# Shaping a minibinder against arsenate reductase

The surface this binder covers on arsenate reductase from Alphaproteobacteria consists largely of loops. It offers positively charged arginines, exposed backbone around glycines, and small nonpolar patches around prolines.

Target sequence: MKEKAVSEVVIYHNPACGTSRNTLALLREKGVEPRVVEYLRAGWTEAQLTALAARAGVPLRAFLRTRGTPAEALGLTAPDVSEAALAAAMVRDPILVERPVVEGPGGVAVCRPPEKALTLL

Starting binder, 93 residues: MFRFTAEFYENPELREEYYAQSEFVENMLEALVGAGYLSDIFDDAEFYRLGEKFRDIMREILAELGVERFTLEFYVKNADKFDYLLLYRVLTR

A model of the two together, with the target as the first chain:
């Protein structure tokens, strides 16, 4: 075994979210110690969000968190909202990004359900 | 009031409290789905209706504990206790 607990896996984690906690626990159960980024504190950059969505093979709107956020009130759910507008909003209020995002050798995904993270190792 | 509106966006304390409550409500709904009390599919009306009930019970628990403000930090530190107390009250009412 090379280096225990060190991995190329990153979890963009919300510790208040049960799905995010379950995803982290599942990775650890499989012997992976991801780098944990608490994105509500660290924030996002537009470049980071663009790169993550590209690696996931989806438009950035697929990362938009609507339930329990101001997304609808801010008009972000409208079909004609540009990717630039979504990215700017997500940088301004990190709560607007769905969680957890996991990045690993196998790609990037929003891991809802948590088991999706296993496809990224 | 459970649904977030634009007028709350400019008040950081109300915004954070709403986000903490929203995490709490989503966690409880997911637990009820996992336990078989809700289907895997529910519409937004059901989400907001149940969210109001959970919020009322949460306020009762906070009052019993003497907790003044429900923040993300507070919830993270106490999540297991809150999830248990809420589930118990939802299932016994």
């Amino acid at each position: 075994m090379k280096e225990k607990a060190v991995s190329e896996v990153v979890i963009y984690h919300n510790p208040a979210c049960g799905t995010s906690r379950n995803t982290l626990a599942l990775l650890r159960e499989k012997g992976v110690e991801p780098r944990v980024v608490e994105y509500l504190r660290a924030g996002w950059t537009e470049a980071q969000l663009t790169a993550l969505a590209a690696r996931a093979g989806v438009p950035l709107r697929a990362f938009l968190r609507t339930r329990g956020t101001p997304a609808e009130a801010l008009g972000l759910t409208a079909p004609d909202v540009s990717e630039a507008a979504l990215a700017a909003a997500m940088v301004r209020d990190p709560i607007l990004v769905e969680r957890p995002v996991v990045e690993g050798p196998g790609g990037v995904a929003v891991c809802r359900p948590p088991e999706k993270a296993l496809t990224l190792l | 009031m459970f649904r977030f509106t634009a007028e709350f966006y400019e008040n950081p304390e109300l915004r954070e409290e709403y986000y903490a409550q929203s995490e709490f409500v989503e966690n409880m709904l997911e637990a009820l789905v996992g336990a078989g009390y809700l289907s895997d599919i529910f519409d937004d009306a059901e989400f907001y209706r149940l969210g109001e009930k959970f919020r009322d019970i949460m306020r009762e628990i906070l009052a019993e504990l003497g907790v003044e403000r429900f923040t993300l930090e507070f919830y993270v530190k106490n999540a297991d206790k809150f999830d248990y107390l809420l589930l118990y009250r939802v299932l016994t009412r």

Every structure here is modeled, and every binding outcome is a prediction rather than a measurement. Each variant is built on the running best, initially the starting binder, and compared with it. Changes always refer to the binder.

## Y19R, E23N and V76L

In helix 2, Y19 rests on target P70, D93 and I95 and hydrogen-bonds to D93. E23 contacts target N14 and A16 and forms salt bridges with R65 and R99. In helix 4, V76 covers target P15 and A16.

Put simply, these changes are predicted to make the binder stick far less tightly, and they are dropped. No reliable bound arrangement emerges. Removing a negative charge while adding a positive one plausibly suits this arginine-rich surface poorly.

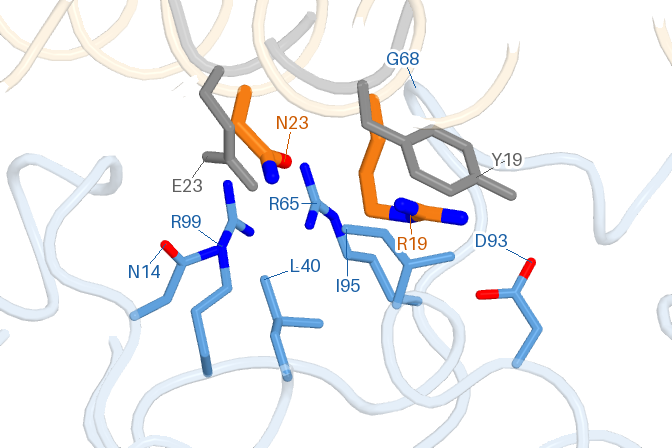
E23N and Y19R are overlaid on the earlier pose, with old side chains gray, new ones orange, and target residues including R65, D93 and R99 blue. These views use one predicted model apiece and draw its polar contacts as dashes; only those that persist from model to model count as bonds in the text.

## Y19R and F47L

Y19 spans target P70, D93 and I95, while F47 in helix 3 leans on target R67.

Upon these changes, the modeled complex forms much less readily, so neither is kept. R19 makes a salt bridge with target D93 and touches I95 but leaves P70, and L47 still meets target R67. A new charge pair apparently cannot make up for the lost aromatic rings.

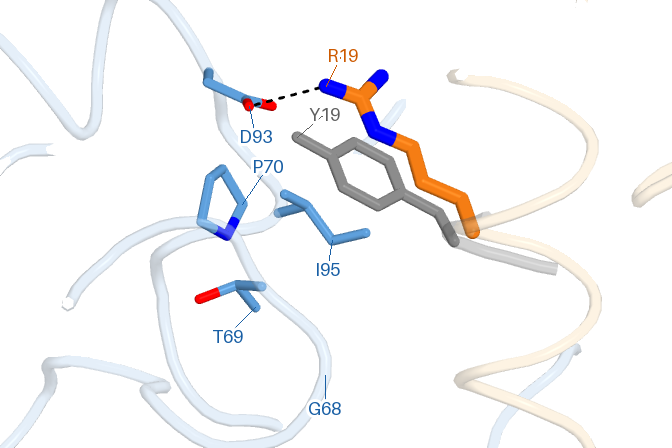
Y19R is shown with target P70, D93 and I95.

## L72M and Y84K

Both positions lie in helix 4. L72 grazes target A16 and L40, and Y84 has no lasting contact.

The pair may render the binder more potent at binding, by prediction, and it becomes the running best. M72 settles against target A16, while K84 stays clear of the interface. Flexible methionine may fit this patch better, though its effect cannot be separated from that of the lysine.

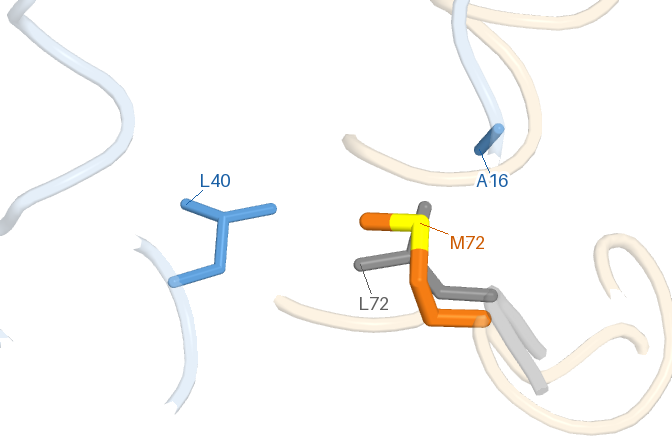
L72M appears beside target A16 and L40.

## F8V and F47M

F8 in helix 1 lies against target P70, and F47 covers target R67 and G68.

The predicted effect on the binder's hold: much looser. The running best stands. The model cannot place this variant with confidence, but both changes remove flat rings that probably help cover the target's loop.

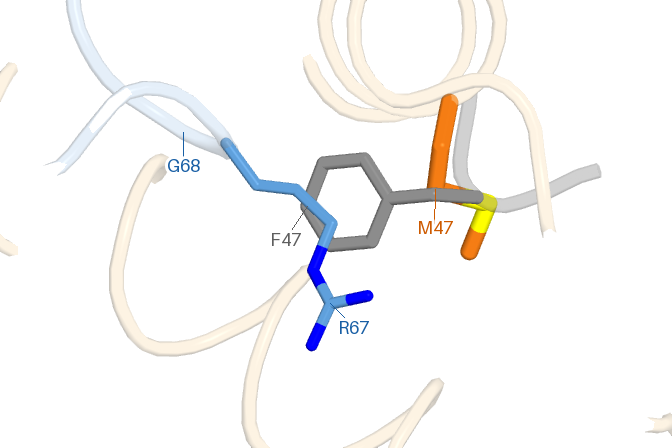
F47M is shown near target R67 and G68.

## Y9I and Y19V

Y9 in helix 1 touches target P70 and L74. Y19 shares that proline and also reaches target D93 and I95.

In silico, this variant's affinity declines sharply, and it is discarded. Its position on the target is uncertain. Short, branched side chains likely lack the reach of the tyrosines, and valine has no hydroxyl to offer target D93.

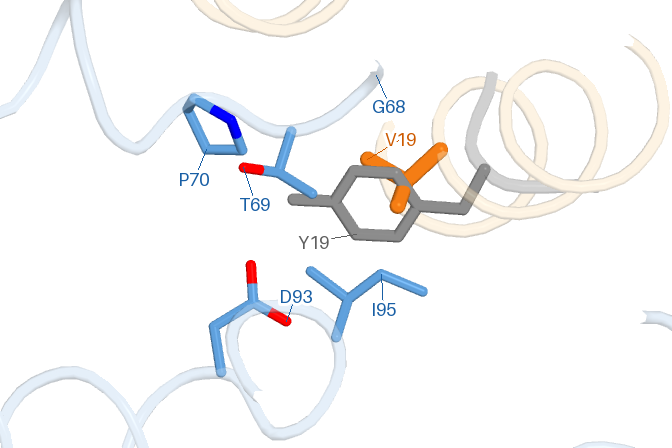
Y19V is superimposed on the earlier pose near target P70, D93 and I95.

## S39D, F42E and D56E

Loop residue F42 rests on target R67 and hydrogen-bonds to it through the backbone. S39 in the same loop and D56 in helix 3 make no regular contact.

With this trio, predicted binding goes up, and all three changes carry forward. E42 gives up the packing but keeps the backbone bond, and binder I41 gains its own backbone bond to target R67. Extra negative charge may suit the nearby arginines, although no single change can take the credit.

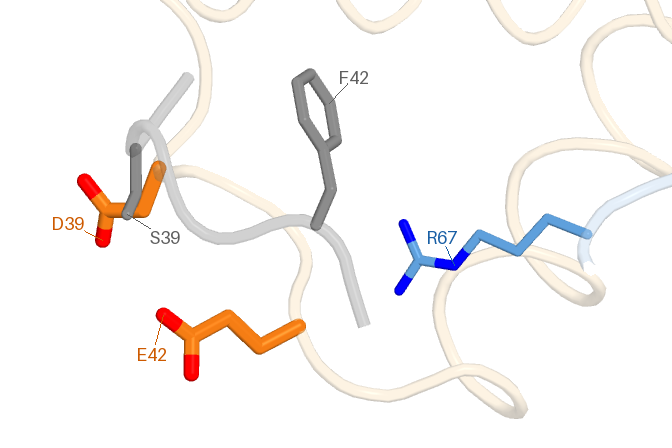
F42E and S39D are drawn with target R67.

## Y18I and Y48W

Y18 in helix 2 brushes target G68, and Y48 in helix 3 hydrogen-bonds to that glycine's backbone.

In short, the binder is expected to stick less tightly, so the pair is set aside. I18 loses contact, and W48 lies on target G68 without the hydrogen bond. Bonds around target R67 also reshuffle, so the cost may reflect either the missing hydroxyl or that wider rearrangement.

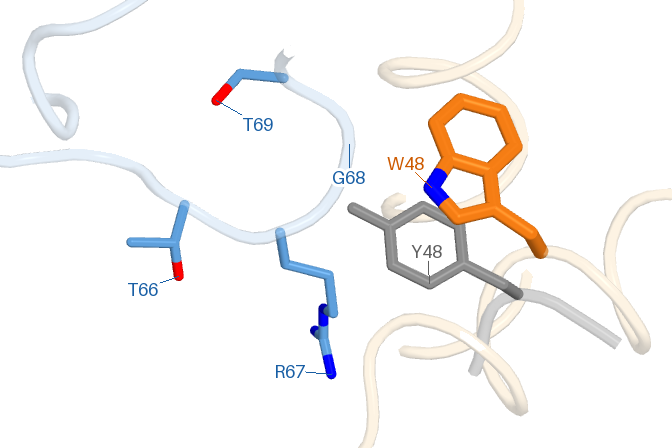
Y48W appears alongside target T66 through T69.

## Y19T and E26L

Y19 occupies the target patch of P70, D93 and I95. E26, also in helix 2, forms salt bridges with target R65, R99 and R112.

After these changes, the complex is predicted to form far less readily, and both are rejected. T19 retains only target I95, while L26 merely skims the arginines. Leucine cannot balance their charge, which probably compounds the loss of the tyrosine.

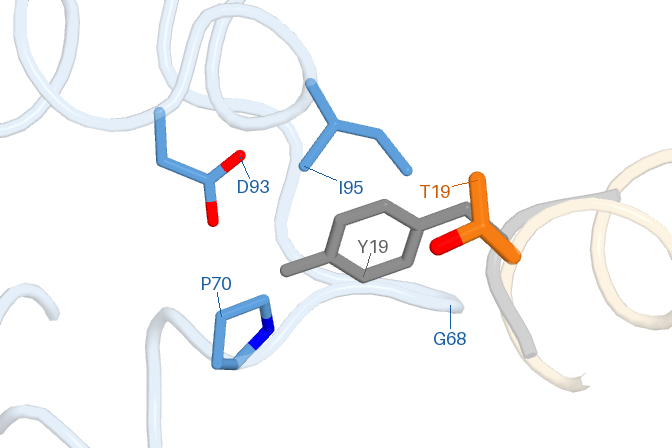
Y19T is pictured with target P70, D93 and I95.

## E26D, E42W and Y48D

E26 pairs with the target's arginine cluster, E42 bonds through its backbone to target R67, and Y48 bonds to target G68.

Modeling suggests these changes may leave the binder far less potent at binding, so none is retained. The shorter D26 holds target R65 and R99 but misses R112. W42 lies against target R67, yet the backbone bonds from binder positions 41 and 42 vanish, and D48 disengages. These polar losses likely add up.

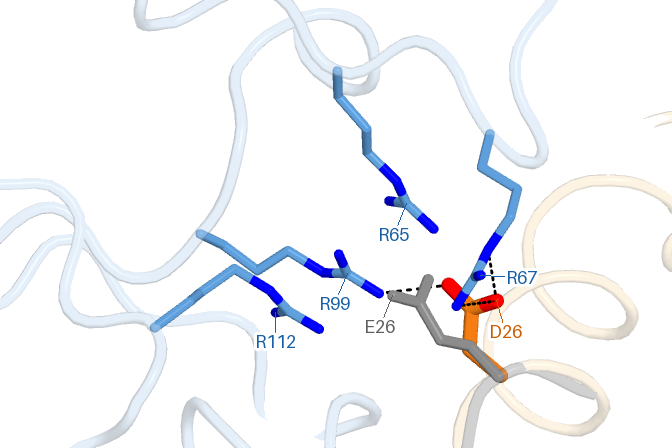
E26D is shown among target R65, R67, R99 and R112.

## M1Q, E73D and D80E

M1 at the chain's start, and E73 and D80 in helix 4, have no persistent target contact.

The computed effect on the binder's hold: neither clearly tighter nor looser. The running best is unchanged. D73 gains a salt bridge to target R41, outside the main site, where exposure to water may make such a pair worth little.

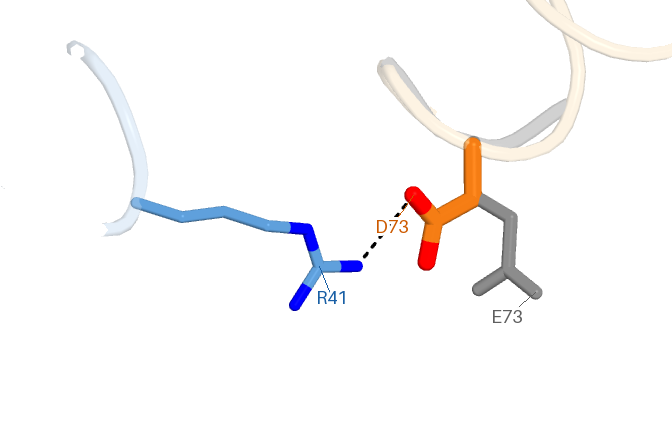
E73D is drawn with target R41.

## M1Q and L86F

Neither terminal M1 nor L86 in helix 4 consistently touches the target.

In silico, affinity improves, and this variant becomes the running best. Q1 and F86 also remain off the interface, so contacts do not explain the gain. An effect on the binder's own fold is possible, but neither change is tested alone.

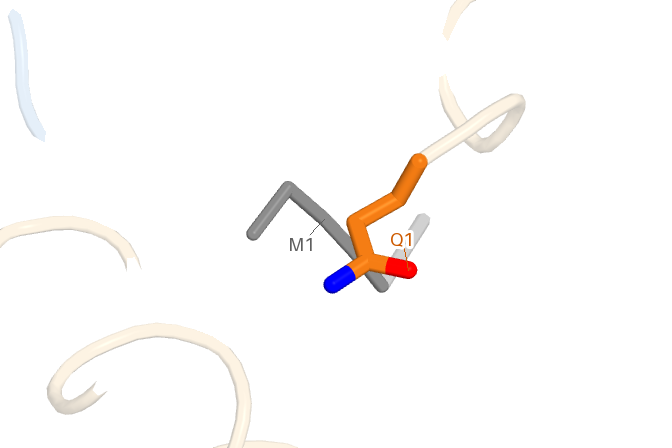
M1Q is shown with no target residue close enough to draw.

## F47S and D83T

F47 presses against target R67, and D83 in helix 4 lightly touches target R21.

For this pair, predicted binding goes down steeply, and neither change stays. S47 hardly reaches target R67, T83 makes no stable contact, and binder E26 loses its bridges to target R65 and R99. The phenylalanine ring may help organize the neighboring charge network.

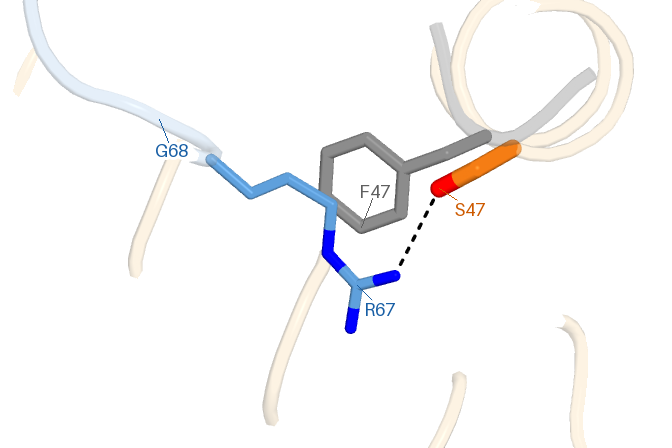
F47S appears next to target R67 and G68.

## Y9W, Y19H and N27S

Y9 and Y19 both lie against target P70. N27 in helix 2 hydrogen-bonds to the backbone of target A16 and G18.

Simply put, the model has this binder sticking far less tightly, and the changes are abandoned. There is no dependable pose to inspect. Other rings may not reproduce tyrosine's shape and hydroxyl, though the shorter serine could also contribute.

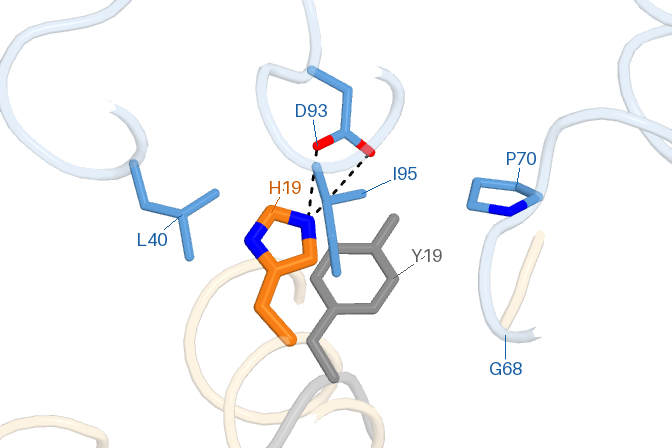
Y19H is displayed near target P70, D93 and I95.

## A6P and E73D

A6 in helix 1 and E73 in helix 4 both lack a regular partner on the target.

Upon these changes, the modeled complex forms about as readily, and the running best stays. Neither new residue engages the target. The earlier bridge from D73 to target R41 does not recur, suggesting that it is marginal.

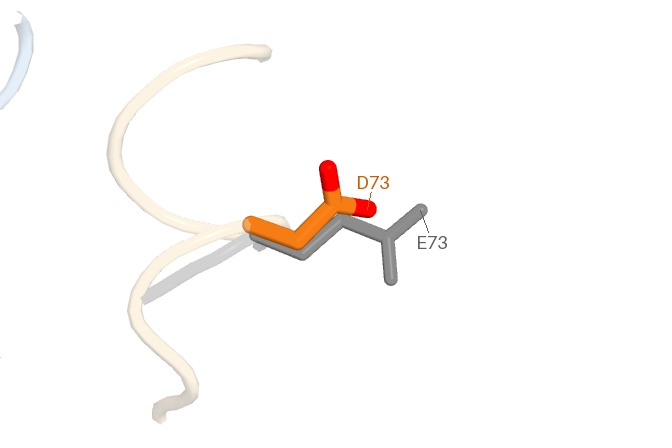
E73D is shown with no target residue within drawing range.

## F4Q and N27S

F4, in the opening loop, covers target T69, P70 and A73. N27 links to the backbone of target A16 and G18.

The pair may make the binder less potent at binding, according to the prediction, and is not adopted. Q4 only grazes target A73, and S27 keeps the bond to target G18 but not A16. Reduced nonpolar coverage and shorter reach are both plausible causes.

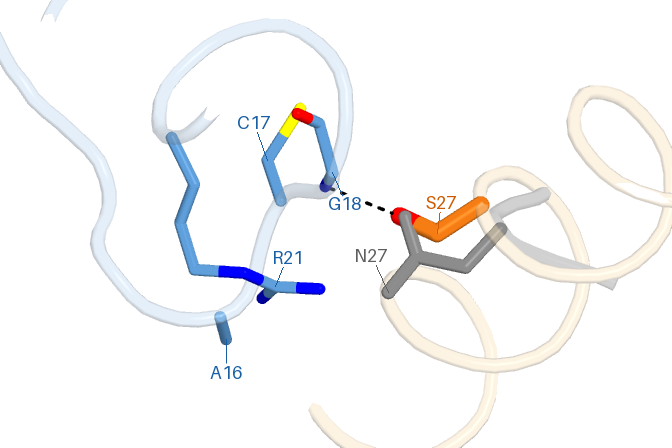
N27S is drawn beside target A16, C17 and G18.

## N27Q and Y75I

N27 bonds to the target backbone at A16 and G18, while Y75 in helix 4 sits against target A16.

The expected effect on the binder's hold: far looser. Both changes are dropped. Q27 trades its backbone bonds for a hydrogen bond to target R21. I75 still touches target A16, but binder V76 no longer does, and binder S22 loses its bond to target G68. Glutamine may be too long here, with isoleucine perhaps disturbing nearby packing.

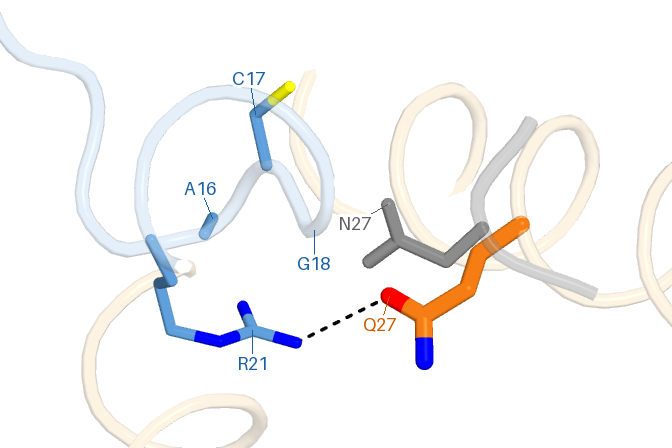
N27Q appears with target A16, G18 and R21.

## L32Y and L65F

L32 in helix 2 and L65 in helix 3 make no sustained contact with the target.

In silico, affinity falls far below that of the running best, which remains in place. The new rings do not engage the target either, yet binder S22 loses target G68 and binder Y75 loses target A16. The added bulk may shift the helices that present these residues.

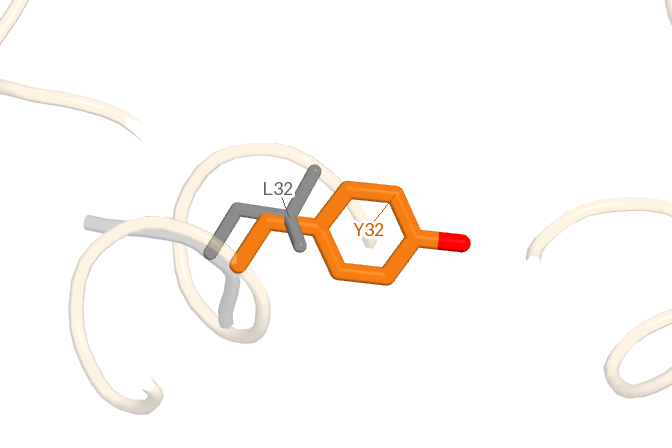
L32Y is pictured with no target residue near enough to include.

## F4Q and E30L

F4 lies over target T69, P70 and A73. E30 in helix 2 hydrogen-bonds to target T19 and forms a salt bridge with R112.

Here, predicted binding goes down greatly, and the variant is discarded. No trustworthy pose results. Since F4Q costs less when paired with N27S, losing the glutamate probably adds a substantial penalty.

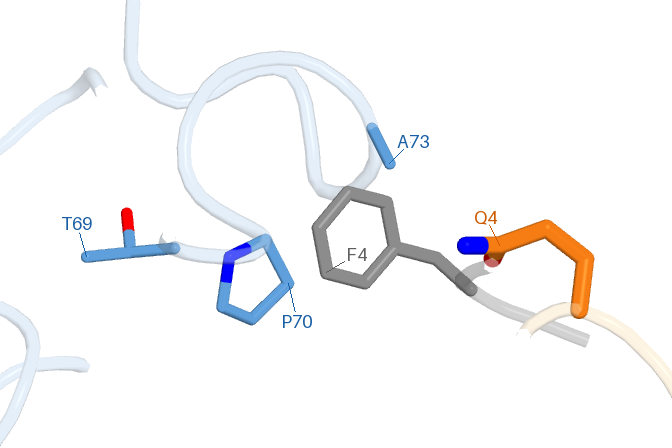
F4Q is laid onto the earlier pose beside target T69, P70 and A73.

## Y9L and Y19V

Y9 contacts target P70 and L74, and Y19 contacts target P70, D93 and I95.

Put plainly, these changes are predicted to make the binder stick much less tightly, and they are not kept. L9 retains only target P70, and V19 only target I95. Nonpolar character alone seems insufficient without tyrosine's length and hydrogen bonding.

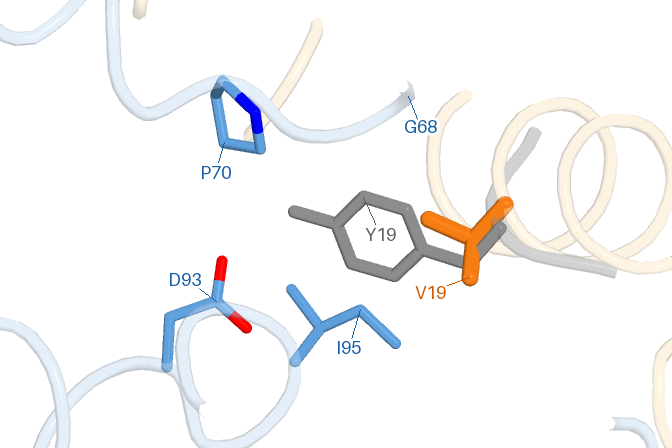
Y19V is shown facing target P70, D93 and I95.

## The resulting design

The overall best carries M1Q, S39D, F42E, D56E, L72M, Y84K and L86F. It is predicted to bind far better than the starting binder, and its interface is modeled with confidence.

Final sequence: QFRFTAEFYENPELREEYYAQSEFVENMLEALVGAGYLDDIEDDAEFYRLGEKFREIMREILAELGVERFTMEFYVKNADKFDKLFLYRVLTR

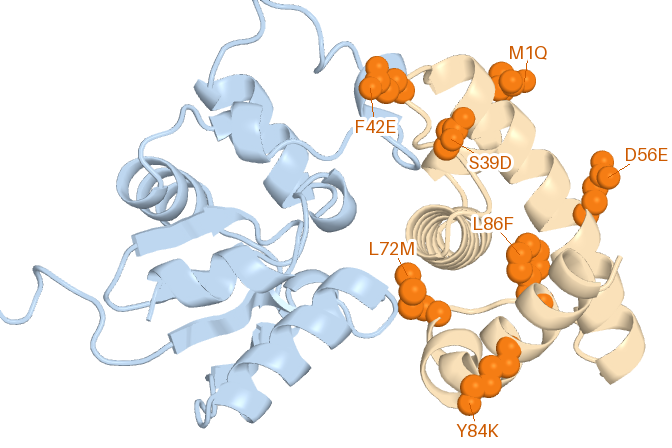
The whole final complex shows the target in pale blue and the binder in pale orange, with side chains that differ from the start as orange spheres.

## What this target wants from a binder

The predictions favor an acidic, hydrogen-bonding face on helix 2. Glutamates at binder positions 23, 26 and 30 meet target R65, R99 and R112, while S22 and N27 have a suitable reach for exposed target backbone. Target R67 is held by the binder's backbone at 41 and 42, the charge of D44 and the ring of F47.

Around that polar center, the predictions favor aromatics. Binder F4, Y9 and Y19 surround target P70, with Y19 also bonding to target D93 and Y48 to target G68. Binder Y75 and V76 supply nonpolar cover near target A16.

Because changes come in groups, these preferences are inferences. The models argue against shrinking the interface aromatics around target P70 or at binder position 47, neutralizing the central glutamates, altering the length of N27, or adding bulk at L32 and L65 together. The predicted gains come from changes at the rim or away from the interface that leave the central side chains in place.